User: The target is a DUF86 domain-containing protein from a Flavobacteriales bacterium. Which site are we considering for this antibody Fv?

Target: MSEVRSDRVLIEHILEAIDQVLHYTKGMDLRAFLDNRLVQDGVIRNFMVMGEATKRISSEVRSAYPNVEWKKIAGMRDKLVHDYLGIDKHAVWLTVERVLPDARKRLEEIKDQLD

Starting Fv: VH: EVQLQESGPSLVKPSQTLSLTCSVTGDSISRHSWSWIRKFPGNKLEYMGYIRSNGDTDYHPSLKSRISITRDTSKNQYYLQLNSVTTEDTATYYCARVYGGYWGQGTSVTVSS VL: DIVLTQSPATLSVTPGDSVSLSCRASQSVSNSLHWYQQKSHESPRLLIKYASTRLSGIPSRFSGSGSGTDFTLSINSVETEDFGMYFCQQNEFDPYTFGGGTKLEIK

Backbone model:
């Protein structure tokens, strides 16, 4: 039966992290994002949370919902956590703008279907 | 096992408000999104709207001025209110979980003088 | 609103025939297209979710395919319990919409 970190709970944590990122970046454009170290750090931290939680989602859920780009969501963690060089703030912003809204929709649909 | 059951009047007069209740067992309504769907004579289905797990609602634009979907999580029930009905609102009304294919049995509502 | 056009409106077949039911969306709904069966005096029954994922308990003779705007429900070797109405439904865009249905009936 369900454990402490069931797939539903993991998805809830991912959605909370997405909502926090969308809150932090509300009303910004790319230039504003690049000029705001505090927002950048907050977004990057939430990307790490999302990546770690996504890695723990069961293979059963990932196989049942192949329309979600699981590797892309998980990969932001790996992209952000290398040797302190090569963090691409442009790519971070594009993820916020282009990837997160669709991911949010898909993950909410999955959460709603889990018991 | 998730079960849904519609209840309410089978006959409503024009210009009145249609009020229906969906009673849910086997699941907490606060964990999912829940919808009202109706089937007109002639087998046309209309997705009237739904209430999300966070309480936000989404309504069909043609109904937005007269529809309300609400819930009472302590009773594990959610509700349809459709104001100012006409004979065109005669249909079988279903409650359903938005995802997963869980539907009530449906309740027939006739709008007639 | 996304219009889902189902064809044919009626399919008359003999048990054992294999059939395909079409659903065409007025714009891309990605794979957010679902198939329901409704028999007389019953609630709709979800057969296929997300274009091709068969729900538990649905016979393997039912399969779904397609993405974007063109979707197909296939029934290999129709059985007598399969006769009834079939609807497609999309949930990519609000409002969610249903197709007009295909009636599968005995010849």
């Amino acid at each position: 039966m369900s454990e402490v970190r069931s797939d539903r709970v993991l998805i809830e944590h991912i959605l909370e992290a997405i909502d926090q990122v969308l809150h932090y970046t509300k009303g910004m454009d790319l230039r504003a994002f690049l000029d705001n170290r505090l927002v950048q750090d907050g977004v990057i931290r939430n990307f790490m949370v999302m990546g770690e939680a996504t890695k723990r989602i069961s293979s059963e859920v990932r196989s049942a919902y192949p329309n979600v780009e699981w590797k892309k969501i998980a990969g932001m963690r790996d992209k952000l956590v290398h040797d302190y060089l090569g963090i691409d703030k442009h790519a971070v912003w594009l993820t916020v703008e282009r990837v997160l809204p669709d991911a949010r929709k898909r993950l909410e649909e999955i959460k709603d279907q889990l018991d | 096992e998730v079960q849904l059951q519609e209840s309410g009047p089978s006959l409503v007069k024009p210009s009145q408000t249609l009020s229906l209740t969906c009673s849910v067992t086997g699941d907490s309504i606060s964990r999912h999104s829940w919808s009202w769907i109706r089937k007109f004579p002639g087998n046309k289905l209309e997705y009237m709207g739904y209430i999300r797990s966070n309480g936000d609602t989404d309504y069909h634009p043609s109904l937005k001025s007269r529809i309300s979907i609400t819930r009472d999580t302590s009773k594990n029930q959610y509700y349809l209110q459709l104001n100012s009905v006409t004979t065109e609102d005669t249909a079988t009304y279903y409650c359903a979980r938005v995802y997963g294919g869980y539907w009530g049995q449906g309740t027939s509502v006739t709008v007639s003088s | 609103d996304i219009v889902l056009t189902q064809s044919p409106a009626t399919l008359s077949v003999t048990p054992g025939d294999s059939v395909s039911l079409s659903c065409r969306a007025s714009q891309s709904v990605s794979n957010s297209l679902h198939w329901y069966q409704q028999k007389s005096h019953e609630s709709p029954r979800l057969l296929i979710k997300y274009a091709s994922t068969r729900l538990s308990g649905i016979p393997s003779r039912f399969s779904g395919s397609g993405s974007g705007t063109d979707f197909t429900l296939s029934i290999n070797s129709v059985e007598t319990e399969d006769f009834g109405m079939y609807f497609c439904q999309q949930n990519e865009f609000d409002p969610y919409t249903f197709g007009g249905g295909t009636k599968l009936e005995i010849k």

Advisor: The site spans target Ser63 to Asn67, the final helix and tail from Asp102 to Asp115, and nearby Arg8. Numbering is sequential along each chain. All structures here are modeled, so every effect on binding is a prediction rather than a measurement. Each mutant is built on, and compared with, the incumbent, the best design so far.

User: What does light Thr53Val do?

Advisor: The starting Fv has no reliable pose, so this CDR-L2 threonine's contacts are unknown. The replacement is predicted to strengthen binding and becomes the incumbent. Valine rests against target Ala64 and Pro66, a nonpolar patch that probably prefers methyl to hydroxyl.

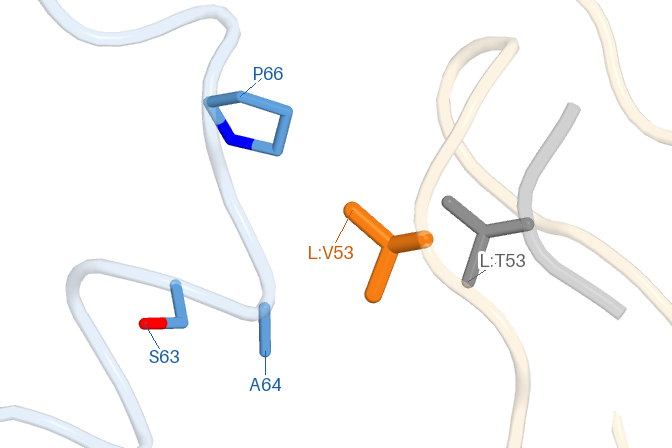
Light Thr53Val near target Ser63, Ala64 and Pro66, with the old side chain gray, the new orange and target residues blue. In every panel, a dashed line is a polar contact in that particular model; only those that persist from model to model count as bonds in the text.

User: And heavy Gly100Thr?

Advisor: This CDR-H3 glycine makes no consistent target contact. The change is predicted to be neutral and is not kept. Threonine finds no partner either, which may explain why.

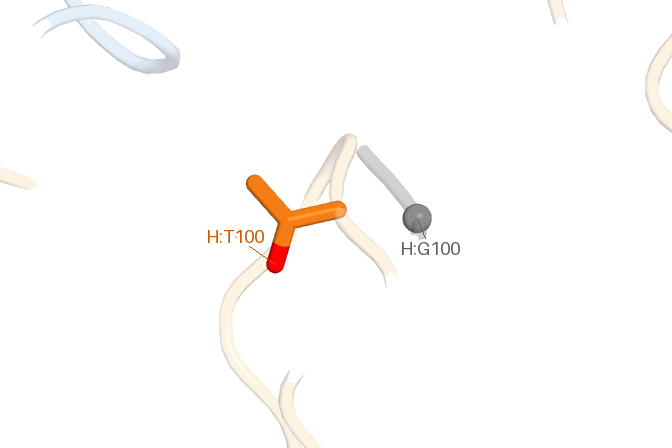
Heavy Gly100Thr, with no target residue close enough to draw.

User: What about heavy Tyr99Ile?

Advisor: This CDR-H3 tyrosine lies against target Glu109, Asp112 and Gln113. Isoleucine is predicted to be harmless, but the incumbent stays. Its backbone hydrogen-bonds to Gln113, and the pose shifts. New bonds, including heavy Ser53 to target Glu108, may offset those lost.

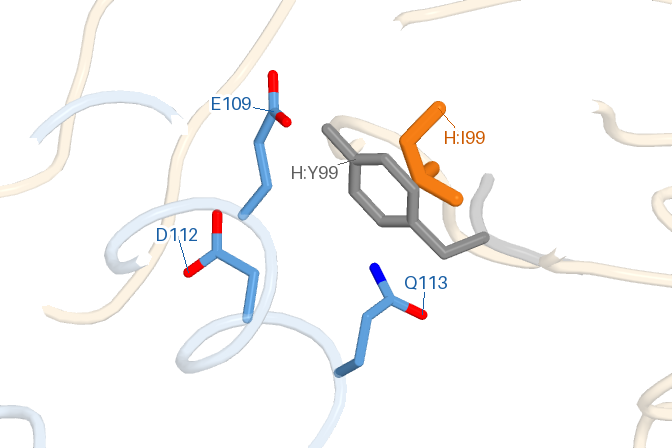
Heavy Tyr99Ile with target Glu109, Asp112 and Gln113.

User: How does heavy Ser33Tyr + Tyr99Ser fare?

Advisor: The CDR-H1 serine hydrogen-bonds to target Asp112 through both backbone and side chain, while the tyrosine covers the same helix. The result is a large predicted loss, with no dependable pose. Crowding at Asp112 or lost ring packing could be responsible.

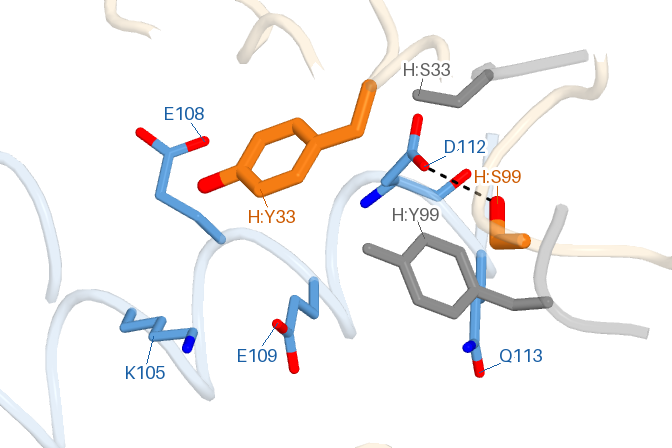
Heavy Ser33Tyr + Tyr99Ser with target Glu109, Asp112 and Gln113.

User: What happens with light Lys49Thr?

Advisor: This framework lysine hydrogen-bonds to target Tyr65. Threonine is predicted to weaken binding greatly, and no convincing pose remains. It is probably too short to substitute for lysine.

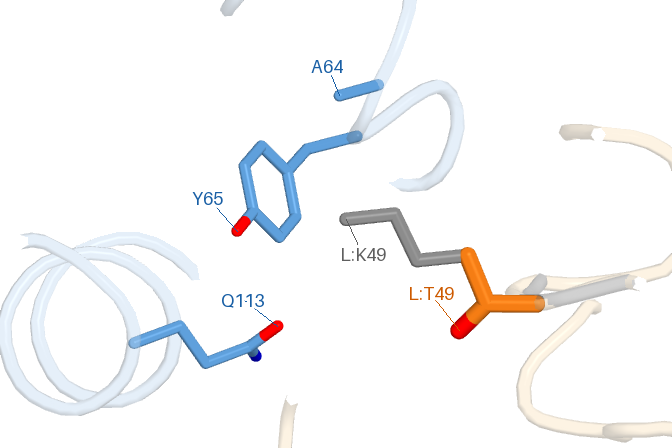
Light Lys49Thr overlaid on the earlier pose, with target Ala64, Tyr65 and Gln113.

User: And light Ser32Asn + Tyr50Phe?

Advisor: The serine grazes target Arg106; the tyrosine lies along target Tyr65, Pro66 and Asn67 and hydrogen-bonds to Gln113. The pair is predicted to be harmful. Asparagine bonds to Asn67 and phenylalanine retains the packing, but the Gln113 bond disappears, as does light Lys49's bond to target Tyr65. The missing hydroxyl may matter, though neither replacement is isolated.

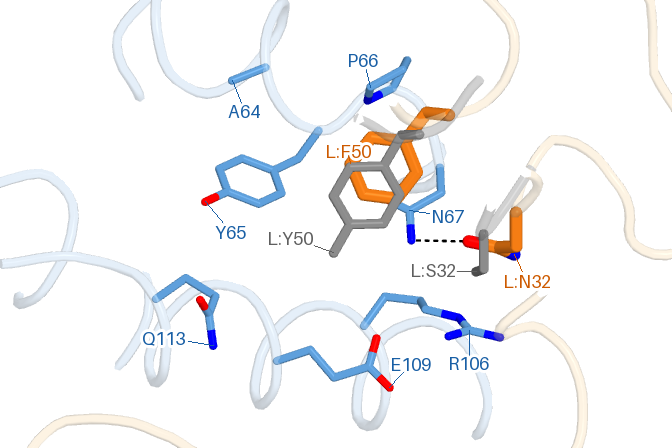
Light Ser32Asn + Tyr50Phe with target Tyr65, Pro66, Asn67, Arg106 and Gln113.

User: What about light Glu92Pro?

Advisor: This CDR-L3 glutamate forms a salt bridge with target Arg106. Proline is predicted to be strongly deleterious, leaving no trustworthy pose. It removes the charge and may also distort the loop.

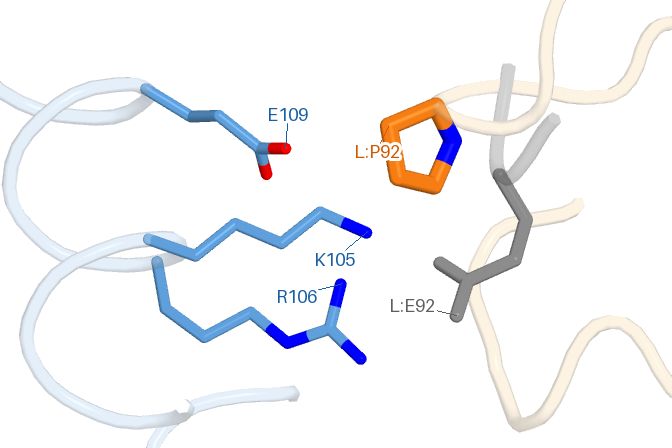
Light Glu92Pro overlaid on the earlier pose, with target Lys105, Arg106 and Glu109.

User: How about light Lys49Ile + Val53His?

Advisor: The lysine bonds to target Tyr65, and the valine contacts Ala64 and Pro66 on either side. Binding is predicted to weaken sharply. No reliable pose emerges; losing the amine or crowding the small patch could each contribute.

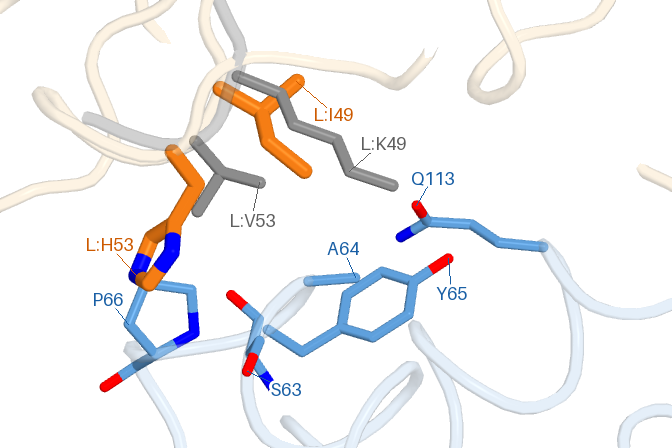
Light Lys49Ile + Val53His overlaid on the earlier pose, with target Ala64, Tyr65 and Pro66.

User: What does heavy Tyr99Phe do?

Advisor: The tyrosine touches target Glu109, Asp112 and Gln113. Removing its hydroxyl brings a predicted loss. Phenylalanine keeps only the Gln113 contact, and light Val53 leaves target Ala64. Reduced packing may be the cost, one that isoleucine's shifted pose apparently compensates for.

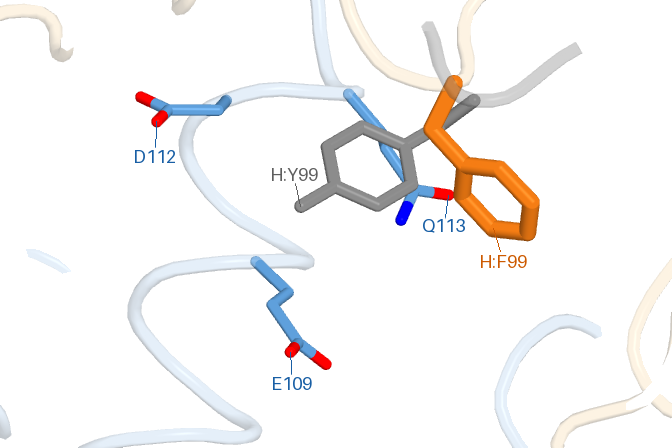
Heavy Tyr99Phe with target Glu109, Asp112 and Gln113.

User: And heavy His32Arg?

Advisor: This CDR-H1 histidine sits against target Asp112 and hydrogen-bonds to its backbone. Arginine is predicted to be beneficial, giving a new incumbent. It bonds to the backbones of target Asp112 and Leu114 and forms a salt bridge with Asp115. Its reach and charge seem to suit this acidic tail, despite positive target Arg8 nearby. Light Tyr50 and Asn91 also gain contacts with target Glu109.

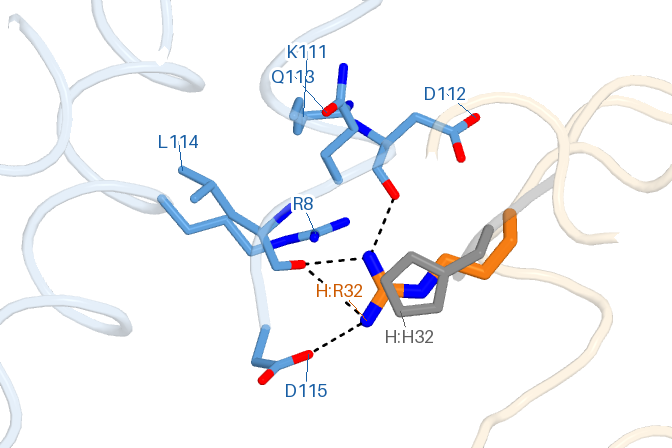
Heavy His32Arg with target Arg8, Asp112, Leu114 and Asp115.

User: What about heavy Arg32Ser + light Lys49Ile?

Advisor: The arginine holds the target's tail, while the lysine now only brushes target Ala64, Tyr65 and Gln113. This mutant is predicted to be very harmful and lacks a credible pose. The lost salt bridge may contribute, but the two effects cannot be separated.

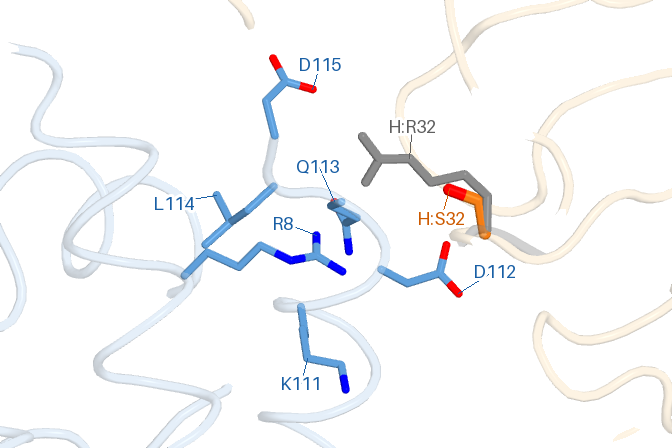
Heavy Arg32Ser overlaid on the earlier pose, with target Asp112, Leu114 and Asp115.

User: How does light Asn31Leu + Lys49Val fare?

Advisor: The CDR-L1 asparagine bonds to target Pro66's backbone and touches Asn67; the lysine makes only glancing contacts. A large predicted loss follows, with no dependable pose. Earlier mutants cast suspicion on removing the lysine, although its faint contacts do not explain such a drop.

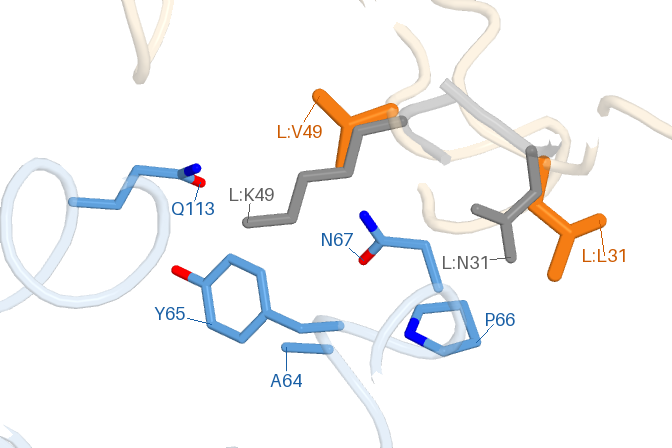
Light Asn31Leu + Lys49Val with target Tyr65, Pro66 and Asn67.

User: And light Val53Thr?

Advisor: The valine rests on target Ala64 and Pro66. Restoring threonine is predicted to weaken binding. It makes no lasting contact, and light Asn31 and Tyr50 both lose hold of target Pro66, suggesting that valine helps seat its neighbors.

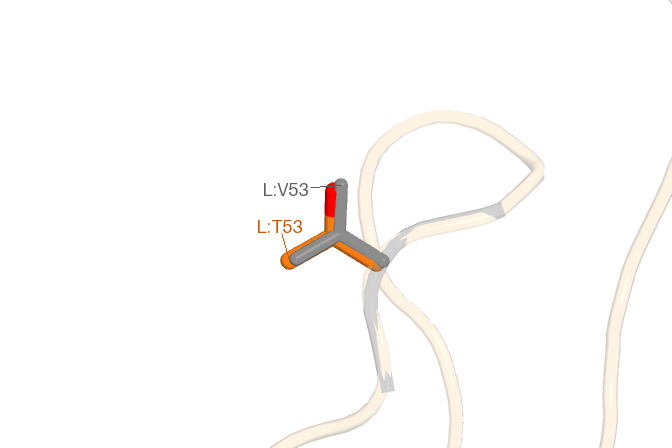
Light Val53Thr, with the old binder overlaid on the new pose and no target residue close enough to draw.

User: What does light Ser32Gly do?

Advisor: In the incumbent, this serine hydrogen-bonds to target Arg106. Glycine is predicted to be deleterious. That bond vanishes, along with light Tyr50's contacts with target Glu109 and light Asn31's bond to target Pro66, perhaps because the loop loosens.

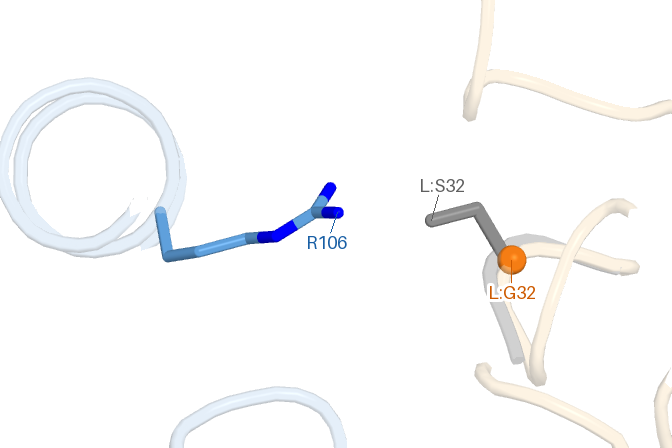
Light Ser32Gly with target Arg106.

User: How about heavy Ser33Arg + light Lys49Leu?

Advisor: The serine bonds to target Asp112, and the lysine skims target Ala64, Tyr65 and Gln113. The predicted loss is large, and no reliable pose survives. Arginine may be too bulky despite its complementary charge, but losing the lysine could suffice.

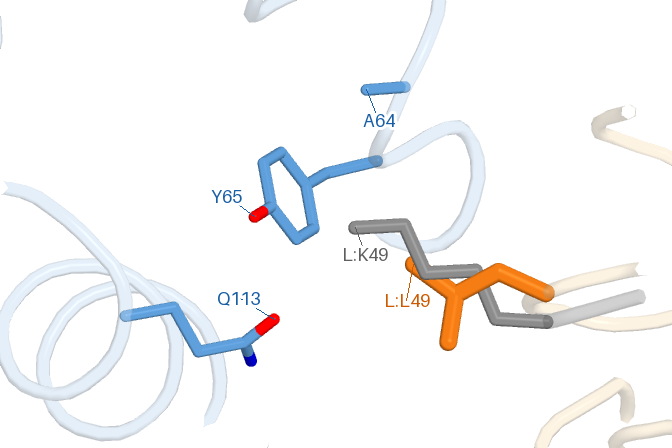
Light Lys49Leu with target Ala64, Tyr65 and Gln113.

User: What about heavy Asn54Asp + light Asn31Leu?

Advisor: Heavy Asn54, in CDR-H2, has no regular target partner; light Asn31 bonds to target Pro66's backbone and touches Asn67. The pair is predicted to be helpful and becomes the incumbent. Leucine nestles against Pro66 and Asn67, while aspartate remains unengaged. Nonpolar packing may outweigh the lost bond, but neither replacement can be credited alone.

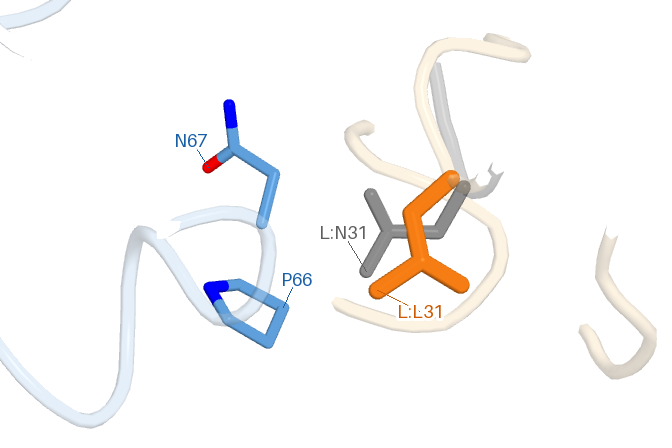
Light Asn31Leu with target Pro66 and Asn67.

User: And light Phe93Asp?

Advisor: This CDR-L3 phenylalanine has no persistent target contact. Aspartate is predicted to weaken binding. It merely grazes target Lys105, and the contacts do not explain the loss.

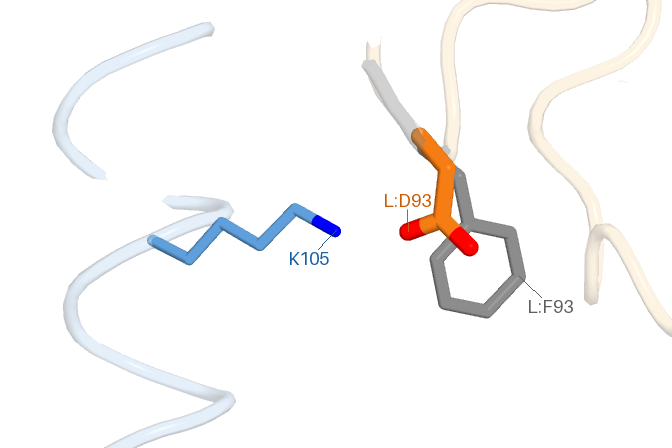
Light Phe93Asp with target Lys105.

User: Which design is best overall?

Advisor: The incumbent, with heavy His32Arg + Asn54Asp and light Asn31Leu + Thr53Val, shows a large predicted gain over the start. Confidence in its modeled interface is moderate.

Final Fv: VH: EVQLQESGPSLVKPSQTLSLTCSVTGDSISRRSWSWIRKFPGNKLEYMGYIRSDGDTDYHPSLKSRISITRDTSKNQYYLQLNSVTTEDTATYYCARVYGGYWGQGTSVTVSS VL: DIVLTQSPATLSVTPGDSVSLSCRASQSVSLSLHWYQQKSHESPRLLIKYASVRLSGIPSRFSGSGSGTDFTLSINSVETEDFGMYFCQQNEFDPYTFGGGTKLEIK

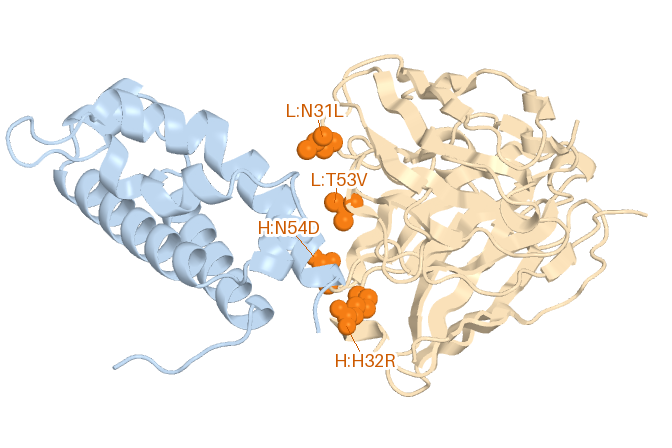
The final complex, with the target pale blue, the binder pale orange and side chains differing from the start as orange spheres.

User: What does this target want from a binder?

Advisor: Around target Pro66, the predictions favor nonpolar packing from light Val53 and the ring of light Tyr50, with light Leu31 supported only as part of a pair. At the acidic helix end and tail, they favor long, positive heavy Arg32 and retain small, hydrogen-bonding heavy Ser33. Heavy Tyr99 covers that helix, with isoleucine tolerated, while light Tyr50 and Asn91 bond to target Glu109. Target Arg106 appears to want acidic light Glu92, with polar light Ser32 nearby.

The predictions argue against threonine at light 53, glycine at light 32, proline at light 92, aspartate at light 93 and phenylalanine at heavy 99. They also favor keeping framework light Lys49 beside target Tyr65: every mutant lacking it shows a large predicted loss, though only threonine is tested alone.